# Side-chain replacements in a nanobody designed against a YbaB/EbfC family protein

The nanobody covered a largely helical surface on its target, a YbaB/EbfC family DNA-binding protein from Actinomycetes. This surface mixed hydrophobic, polar and charged side chains and included a short stretch of loop.

Target sequence: MVDVMGRTPEEFEEMLNAQIAEAERKAAAMNEFVATLESARVTGFDSRREVEVEVNQEGTMTRVSIDDEALEGSTSDLEEAIMEAYSDAGKNMSRFLREQGHRQFGGGDSAMGEFVDQISSRLEQLGR

Starting nanobody sequence: EVQLVESGGGLVQAGGSLRLSCVASGITLGSYMMAWYRQPPGNERDWVATIMRLGTFYADSVKGRFTVSRDNAKNTLYLQMNSLEPEDTATYYCWDLRRNIWGQGTLVTVSS

This is the structural model for those sequences.
Amino acid sequence: MVDVMGRTPEEFEEMLNAQIAEAERKAAAMNEFVATLESARVTGFDSRREVEVEVNQEGTMTRVSIDDEALEGSTSDLEEAIMEAYSDAGKNMSRFLREQGHRQFGGGDSAMGEFVDQISSRLEQLGR
Amino acid sequence: EVQLVESGGGLVQAGGSLRLSCVASGITLGSYMMAWYRQPPGNERDWVATIMRLGTFYADSVKGRFTVSRDNAKNTLYLQMNSLEPEDTATYYCWDLRRNIWGQGTLVTVSS
């Protein structure tokens, strides 16, 4: 009726089924997070909001948009605005990924949470 | 058909080194996100390292001892493991994050 550990066959089966269900839930959350990463696009601006930069989850610039007002300064001013917008986009992507990681994996108690924190920290350094 | 096949596992003495390989077929690795995970006996699968365009990233438990790298000409991901400890004993898996594809694993046993 019980194994050497005191478990009935029914208790052992329930334990195995719970482990399988948890593994399936983790796999589903991971798949949703990966899909979110692949499609993620986030923008940032310089302090005057005259330059906009879009980045993907790997920090690649996918678009730059420059208002005519940004052209009224020196080329150094424009260069700084572009780098500032890129840095801002990185911070915004970091925030987005942390929010998605929290929603999918719950508050950083998993190996995936550790990865999300590290990639997010790296994105906060873009433009530097 | 997309497959990831790990190799290079085996028995090694504590303090030793191993290099794991993960060969991809049916896809080109390129600069896509790839990771190494490990599953110690009787425990959950733990993250070890990730390589992506943004850089390389490591779990605190392996930082400084393990190095992930990629050889695109061979379509292969590597994990160089140095200063191995008995706690590193696990089955090691590679993972293509973009496609959510796992390899079958290679066993590493570190004896004291």

Residues are numbered sequentially along each chain, without an antibody numbering scheme. Initially, binder CDR2 lay against target loop residues E58 and T60 and helical residues F115, Q118, I119 and R122. Framework W47 met the same helical stretch, while CDR3 reached target M30, N31, V34 and E38. All structures and effects on binding were computed with a structure prediction model, and none was measured. Each variant was made from, and compared with, the best design so far, termed the baseline.

## 1. L54A

As a result of L54A, much predicted affinity was lost. In CDR2, L54 had rested against target R122 and L123, with a backbone hydrogen bond to R122. The variant could not be placed reliably. Since alanine retains the backbone groups, the missing hydrophobic bulk was the likelier cause.

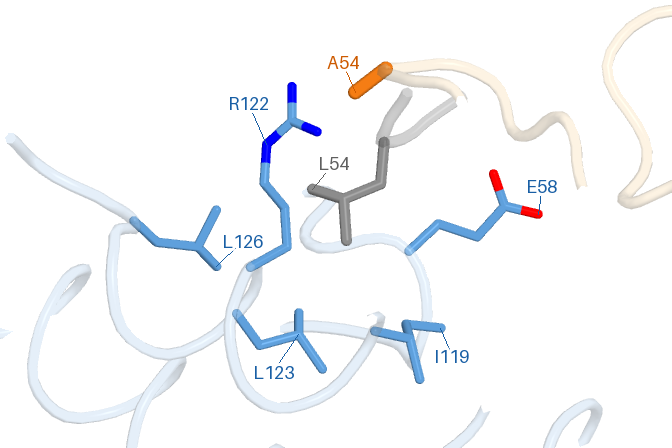
L54A overlaid on the baseline pose near target E58, R122 and L123, with the old side chain gray, the new one orange and target residues blue. Throughout, dashed lines are the polar contacts of just the one model drawn; the text follows the consensus of the predictions, so the two can differ.

## 2. M52H

What M52H did was sharply reduce predicted binding. CDR2 residue M52 had contacted target E58, F115 and I119, and no dependable complex emerged with histidine. A rigid, polar ring probably suited this partly hydrophobic site less well than flexible methionine.

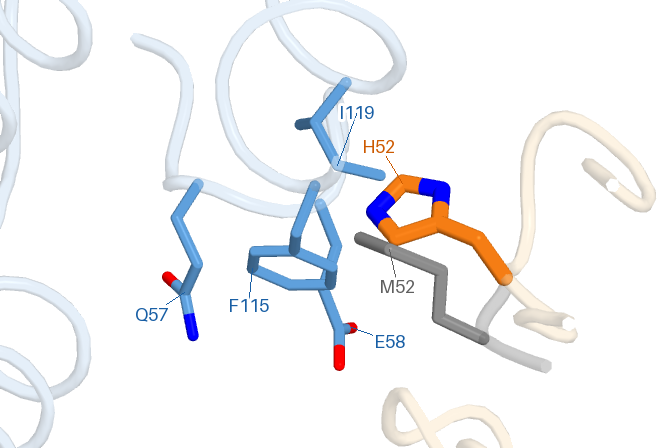
M52H beside target Q57, E58, F115 and I119.

## 3. R53Y/F57Y

For R53Y/F57Y, the model expected binding to fall steeply. In CDR2, R53 had touched target E58 and hydrogen-bonded to T60, while F57 lay against target Q118, I119 and R122. The variant's placement was uncertain. Either the lost positive charge at 53 or the added hydroxyl at 57 could have been responsible.

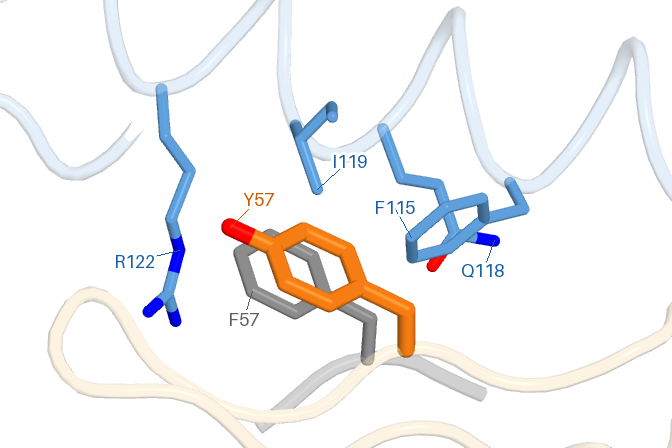
F57Y with target F115, Q118, I119 and R122.

## 4. Y32D/F57Y

With Y32D/F57Y, predicted affinity dropped substantially, and no binding mode was clearly defined. Y32 in CDR1 had made no consistent target contact, so any harm from aspartate may have come through loop shape or charge. The recurrence of F57Y cast suspicion on its hydroxyl, but that replacement was not tested alone.

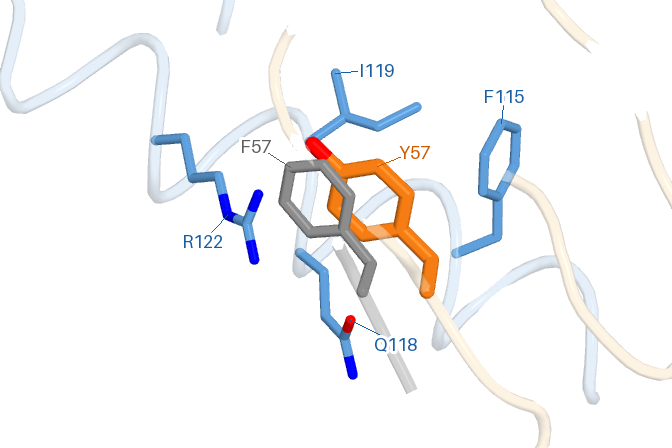
F57Y near target F115, Q118, I119 and R122.

## 5. M52D/R53E

The effect of M52D/R53E was to weaken modelled binding greatly. Two carboxylates replaced the methionine that met target F115 and I119 and the arginine that bonded to target T60. No reliable complex resulted, plausibly because hydrophobic contact was lost and both acids would face target E58.

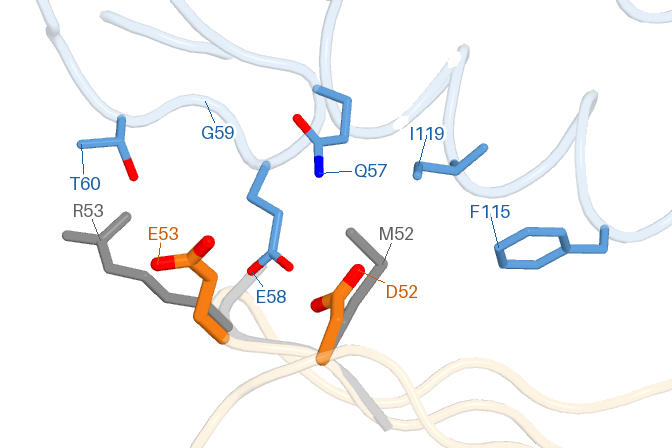
M52D/R53E overlaid on the baseline pose near target E58, T60, F115 and I119.

## 6. L97S/R98Y

For L97S/R98Y, binding was expected to rise, and the variant became the baseline. In CDR3, L97 had only grazed target V34, whereas S97 contacted and hydrogen-bonded to target E38. R98 had lain against that glutamate, but Y98 found no lasting partner.

Binder M33, E44 and W47 gained contacts with target L37, A23 and M112, respectively, while binder W95 left target M30 and binder N100 lost its bond to target N31. The serine hydroxyl offered a plausible explanation for the gain, although the two replacements were not separated.

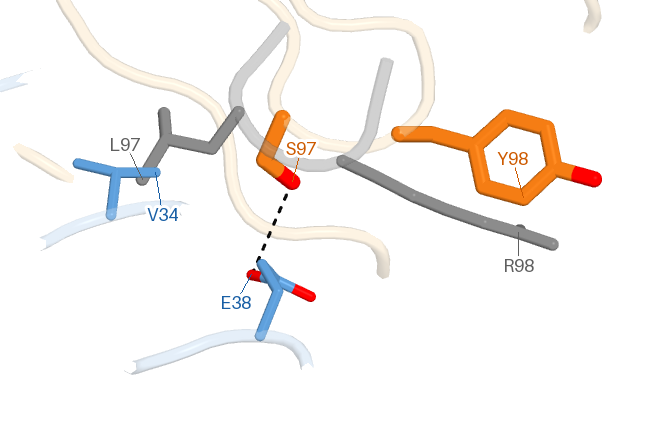
L97S/R98Y near target V34 and E38, with the previous binder overlaid on the new pose.

## 7. G55N/F57L

As a result of G55N/F57L, predicted affinity was gained, and both CDR2 replacements were carried forward. G55 had scarcely reached target R122, whereas N55 rested against it and formed backbone and side-chain hydrogen bonds to target E58. L57 kept the phenylalanine's contacts with target F115, Q118 and I119, but not R122.

Binder M33, Y37 and W47 gained target V34, A111 and Q118, respectively; binder E44 lost A23 and K26, and W47 lost M112. Bonding to the target loop may have helped, but neither replacement could be credited alone.

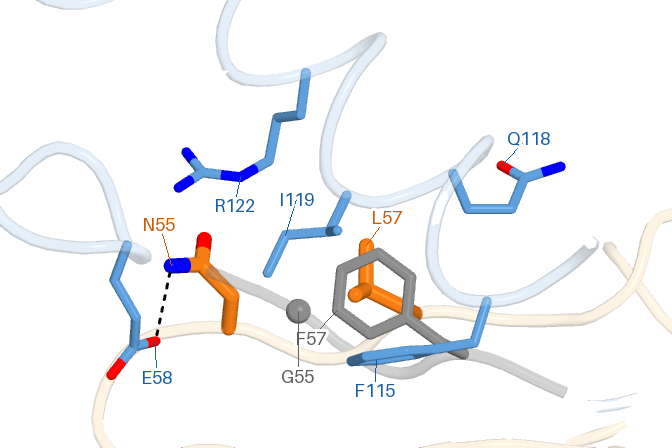
G55N/F57L with target E58, F115, Q118, I119 and R122.

## 8. A59K

What A59K did was reduce predicted binding. A59 in CDR2 had made marginal contact with target E114. K59 hydrogen-bonded to target Q118 instead, and the nanobody adopted a different pose, which may have cost more than the new bond supplied.

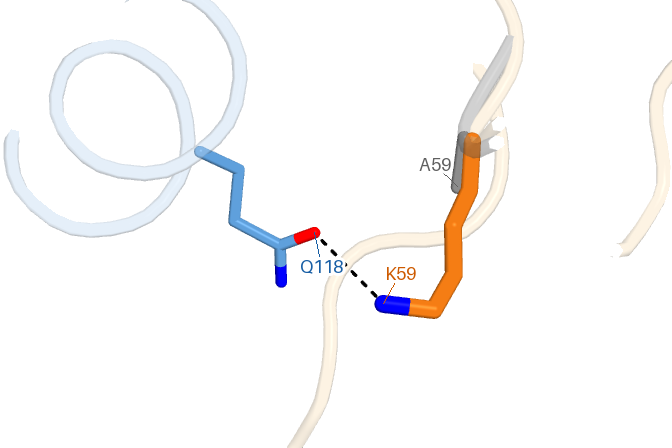
A59K near target Q118, with the previous binder overlaid on the new pose.

## 9. R53D

For R53D, the model expected a large fall in binding and gave no trustworthy placement. In this baseline, binder R53 had formed a backbone hydrogen bond to target E58. Aspartate could in principle keep that bond, so repulsion from the glutamate or loss of the long side chain seemed more likely causes.

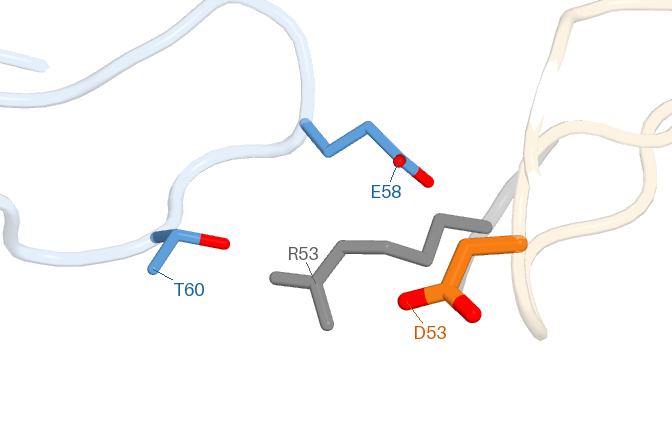
R53D overlaid on the baseline pose near target E58 and T60.

## 10. Y58L

Following Y58L, predicted affinity was lost. Binder Y58 in CDR2 had only brushed target Q118, and L58 gained a backbone hydrogen bond to target R122. However, binder M33 and L57 lost contact with target L37 and Q118, respectively. These losses may have outweighed both the new bond and the separation of binder D60 from the like-charged target E114.

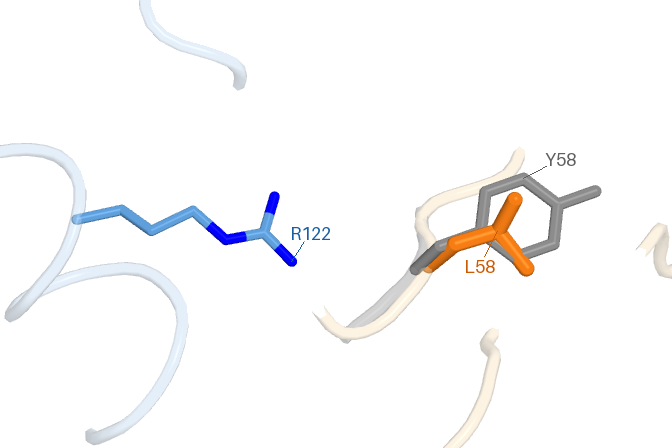
Y58L near target R122, with the previous binder overlaid on the new pose.

## 11. M52I/R53K

The effect of M52I/R53K was to reduce computed binding severely, leaving the complex poorly defined. Binder M52 had contacted target Q57, E58 and I119, and binder R53 had made a backbone bond to E58. Hydrophobicity and charge were both conserved, suggesting that side-chain shape mattered at one or both positions.

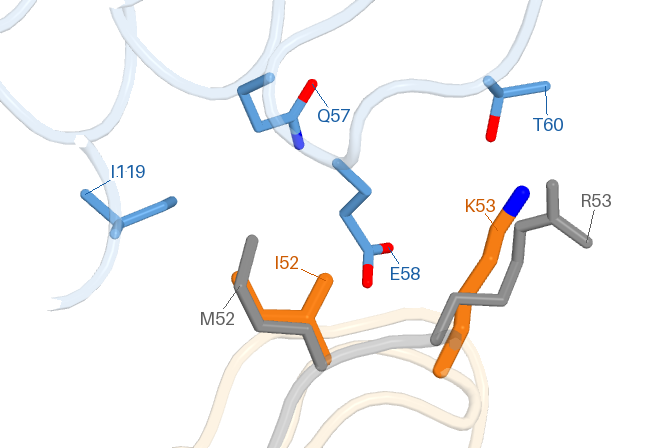
M52I/R53K overlaid on the baseline pose near target Q57, E58, T60 and I119.

## 12. N55T

For N55T, the model expected binding to rise, and the replacement entered the baseline. Like asparagine, T55 made backbone and side-chain hydrogen bonds to target E58 and lay against target R122. Neighbouring binder L54 ceased to pack against E58. These contacts did not explain the gain, though β-branched threonine may have steadied the CDR2 turn.

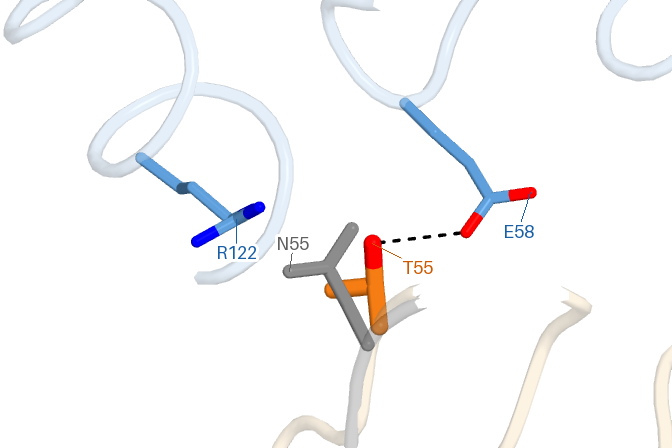
N55T with target E58 and R122.

## 13. N100Q

As a result of N100Q, predicted affinity was essentially neither gained nor lost, and N100 was retained. Either amide at this CDR3 position touched and hydrogen-bonded to target N31, so the extra methylene appeared tolerable. Binder Y37 and W102 gained contact with target M30, while binder S97 lost target V34.

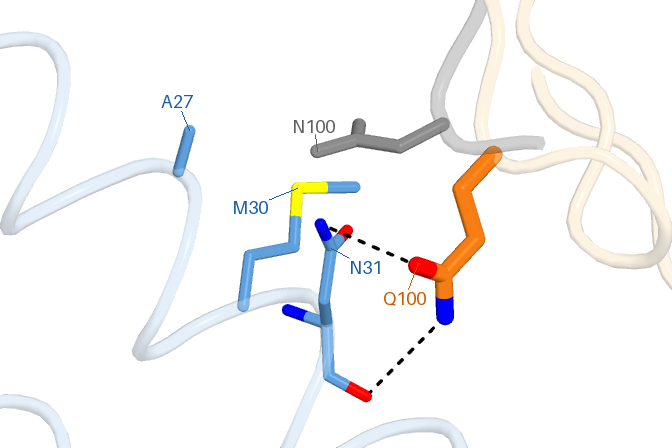
N100Q beside target A27, M30 and N31.

## 14. L54Q/L57F

What L54Q/L57F did was lower predicted binding. The pose changed: binder L54 had made a backbone bond to target E58, but Q54 contacted and bonded to target E38. Binder F57 kept target F115 and I119 while exchanging Q118 for E58. Added polarity at 54, added bulk at 57, or both may have displaced CDR2.

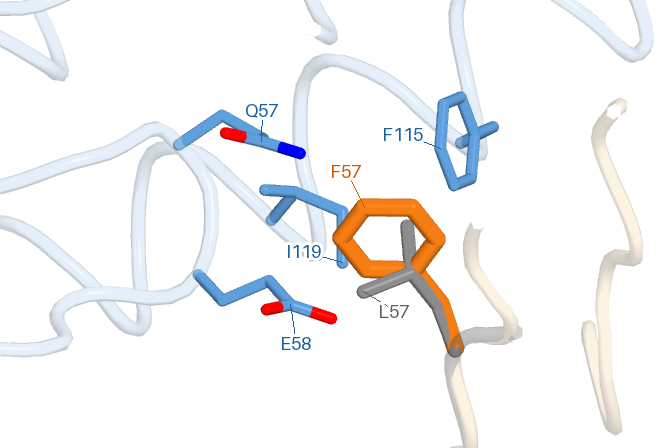
L57F near target Q57, E58, F115 and I119, with the previous binder overlaid on the new pose.

## 15. L57V/N100S

For L57V/N100S, binding was expected to fall. Binder V57 still reached target F115, Q118 and I119, while binder S100 kept the hydrogen bond to target N31 without the accompanying packing. Binder M33 and S97 lost target V34, although binder Y37 and W102 gained target M30. The shorter side chains may have loosened the fit.

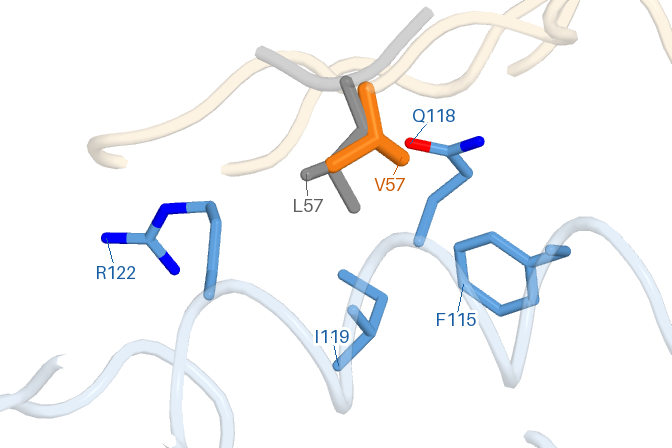
L57V with target F115, Q118, I119 and R122.

## 16. T50N

With T50N, a large share of predicted affinity was lost, and the nanobody had no convincing placement. T50 in CDR2 had sat against target F115. That aromatic ring was probably better matched by threonine's methyl group than by a polar amide.

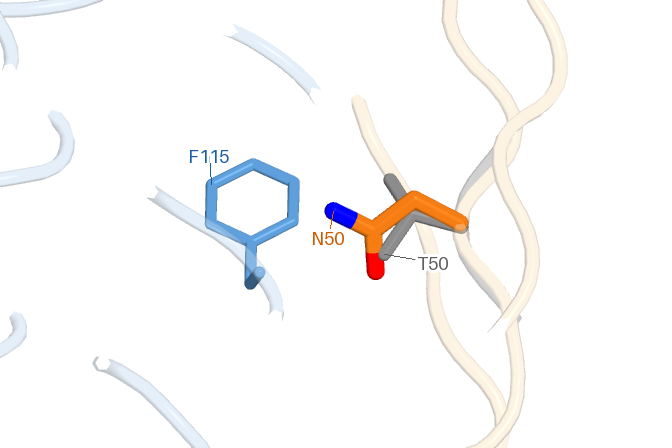
T50N overlaid on the baseline pose near target F115.

## 17. T55G/L57W

The effect of T55G/L57W was to weaken predicted binding greatly. Glycine gave up the bonds from binder T55 to target E58 and its contact with R122. In a shifted pose, binder W57 met target Q57, E58, F115 and I119 but not Q118.

Binder M33 moved from target L37 to M112, and binder W47 and M52 lost target A111 and E58, respectively. New hydrogen bonds from binder Y37 to target A111 and binder Y58 to target R122 apparently did not compensate.

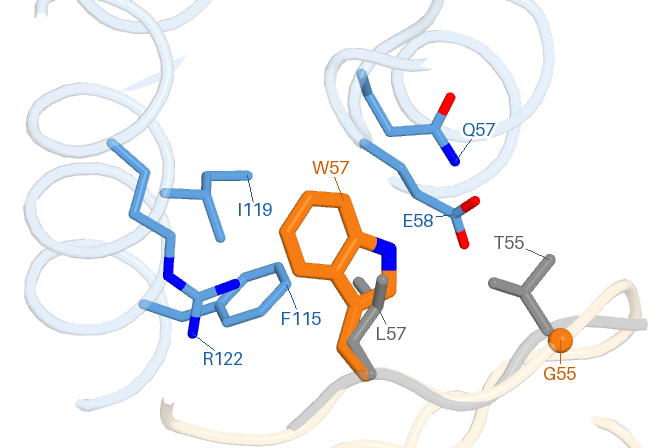
T55G/L57W near target E58, F115, I119 and R122, with the previous binder overlaid on the new pose.

## Final design and target preferences

The best design was variant 12, which carried G55T/F57L/L97S/R98Y relative to the start. It was predicted to bind far better than the starting nanobody, with a confidently modelled interface.

Final nanobody sequence: EVQLVESGGGLVQAGGSLRLSCVASGITLGSYMMAWYRQPPGNERDWVATIMRLTTLYADSVKGRFTVSRDNAKNTLYLQMNSLEPEDTATYYCWDSYRNIWGQGTLVTVSS

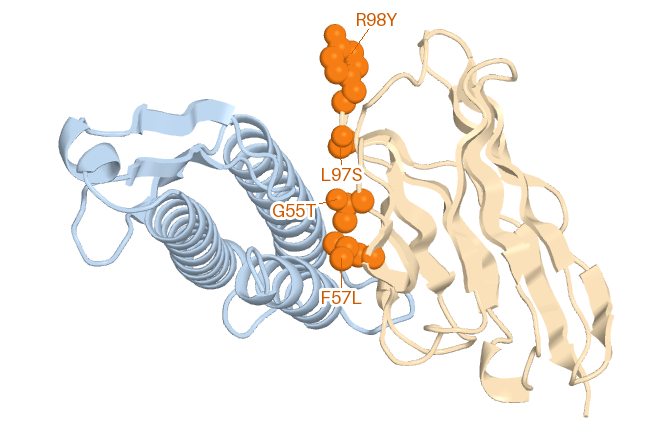
The final complex, with the target pale blue, the binder pale orange and the G55T/F57L/L97S/R98Y side chains as orange spheres.

The predictions favored nonpolar contact with the target helix around F115 and I119, supplied by binder W47, T50, M52 and L57. Leucine appeared a suitable size at 57, although that position was never changed alone. At target E58, they favored backbone hydrogen bonds involving binder residues 53 to 55 and a small polar side chain at 55, preferably threonine. On the other helical stretch, binder M33 and W95 covered target M30, V34 and L37, the S97 hydroxyl met target E38, and either amide at binder position 100 served target N31.

The predictions disfavored acidic residues near target E58, asparagine at binder position 50, alanine at 54, leucine at 58, lysine at 59, and glycine at 55 combined with tryptophan at 57. Every variant that replaced binder M52 or R53 was predicted to bind far worse, even when the chemistry was conserved, which favored keeping a flexible hydrophobic side chain and an arginine beside the target loop.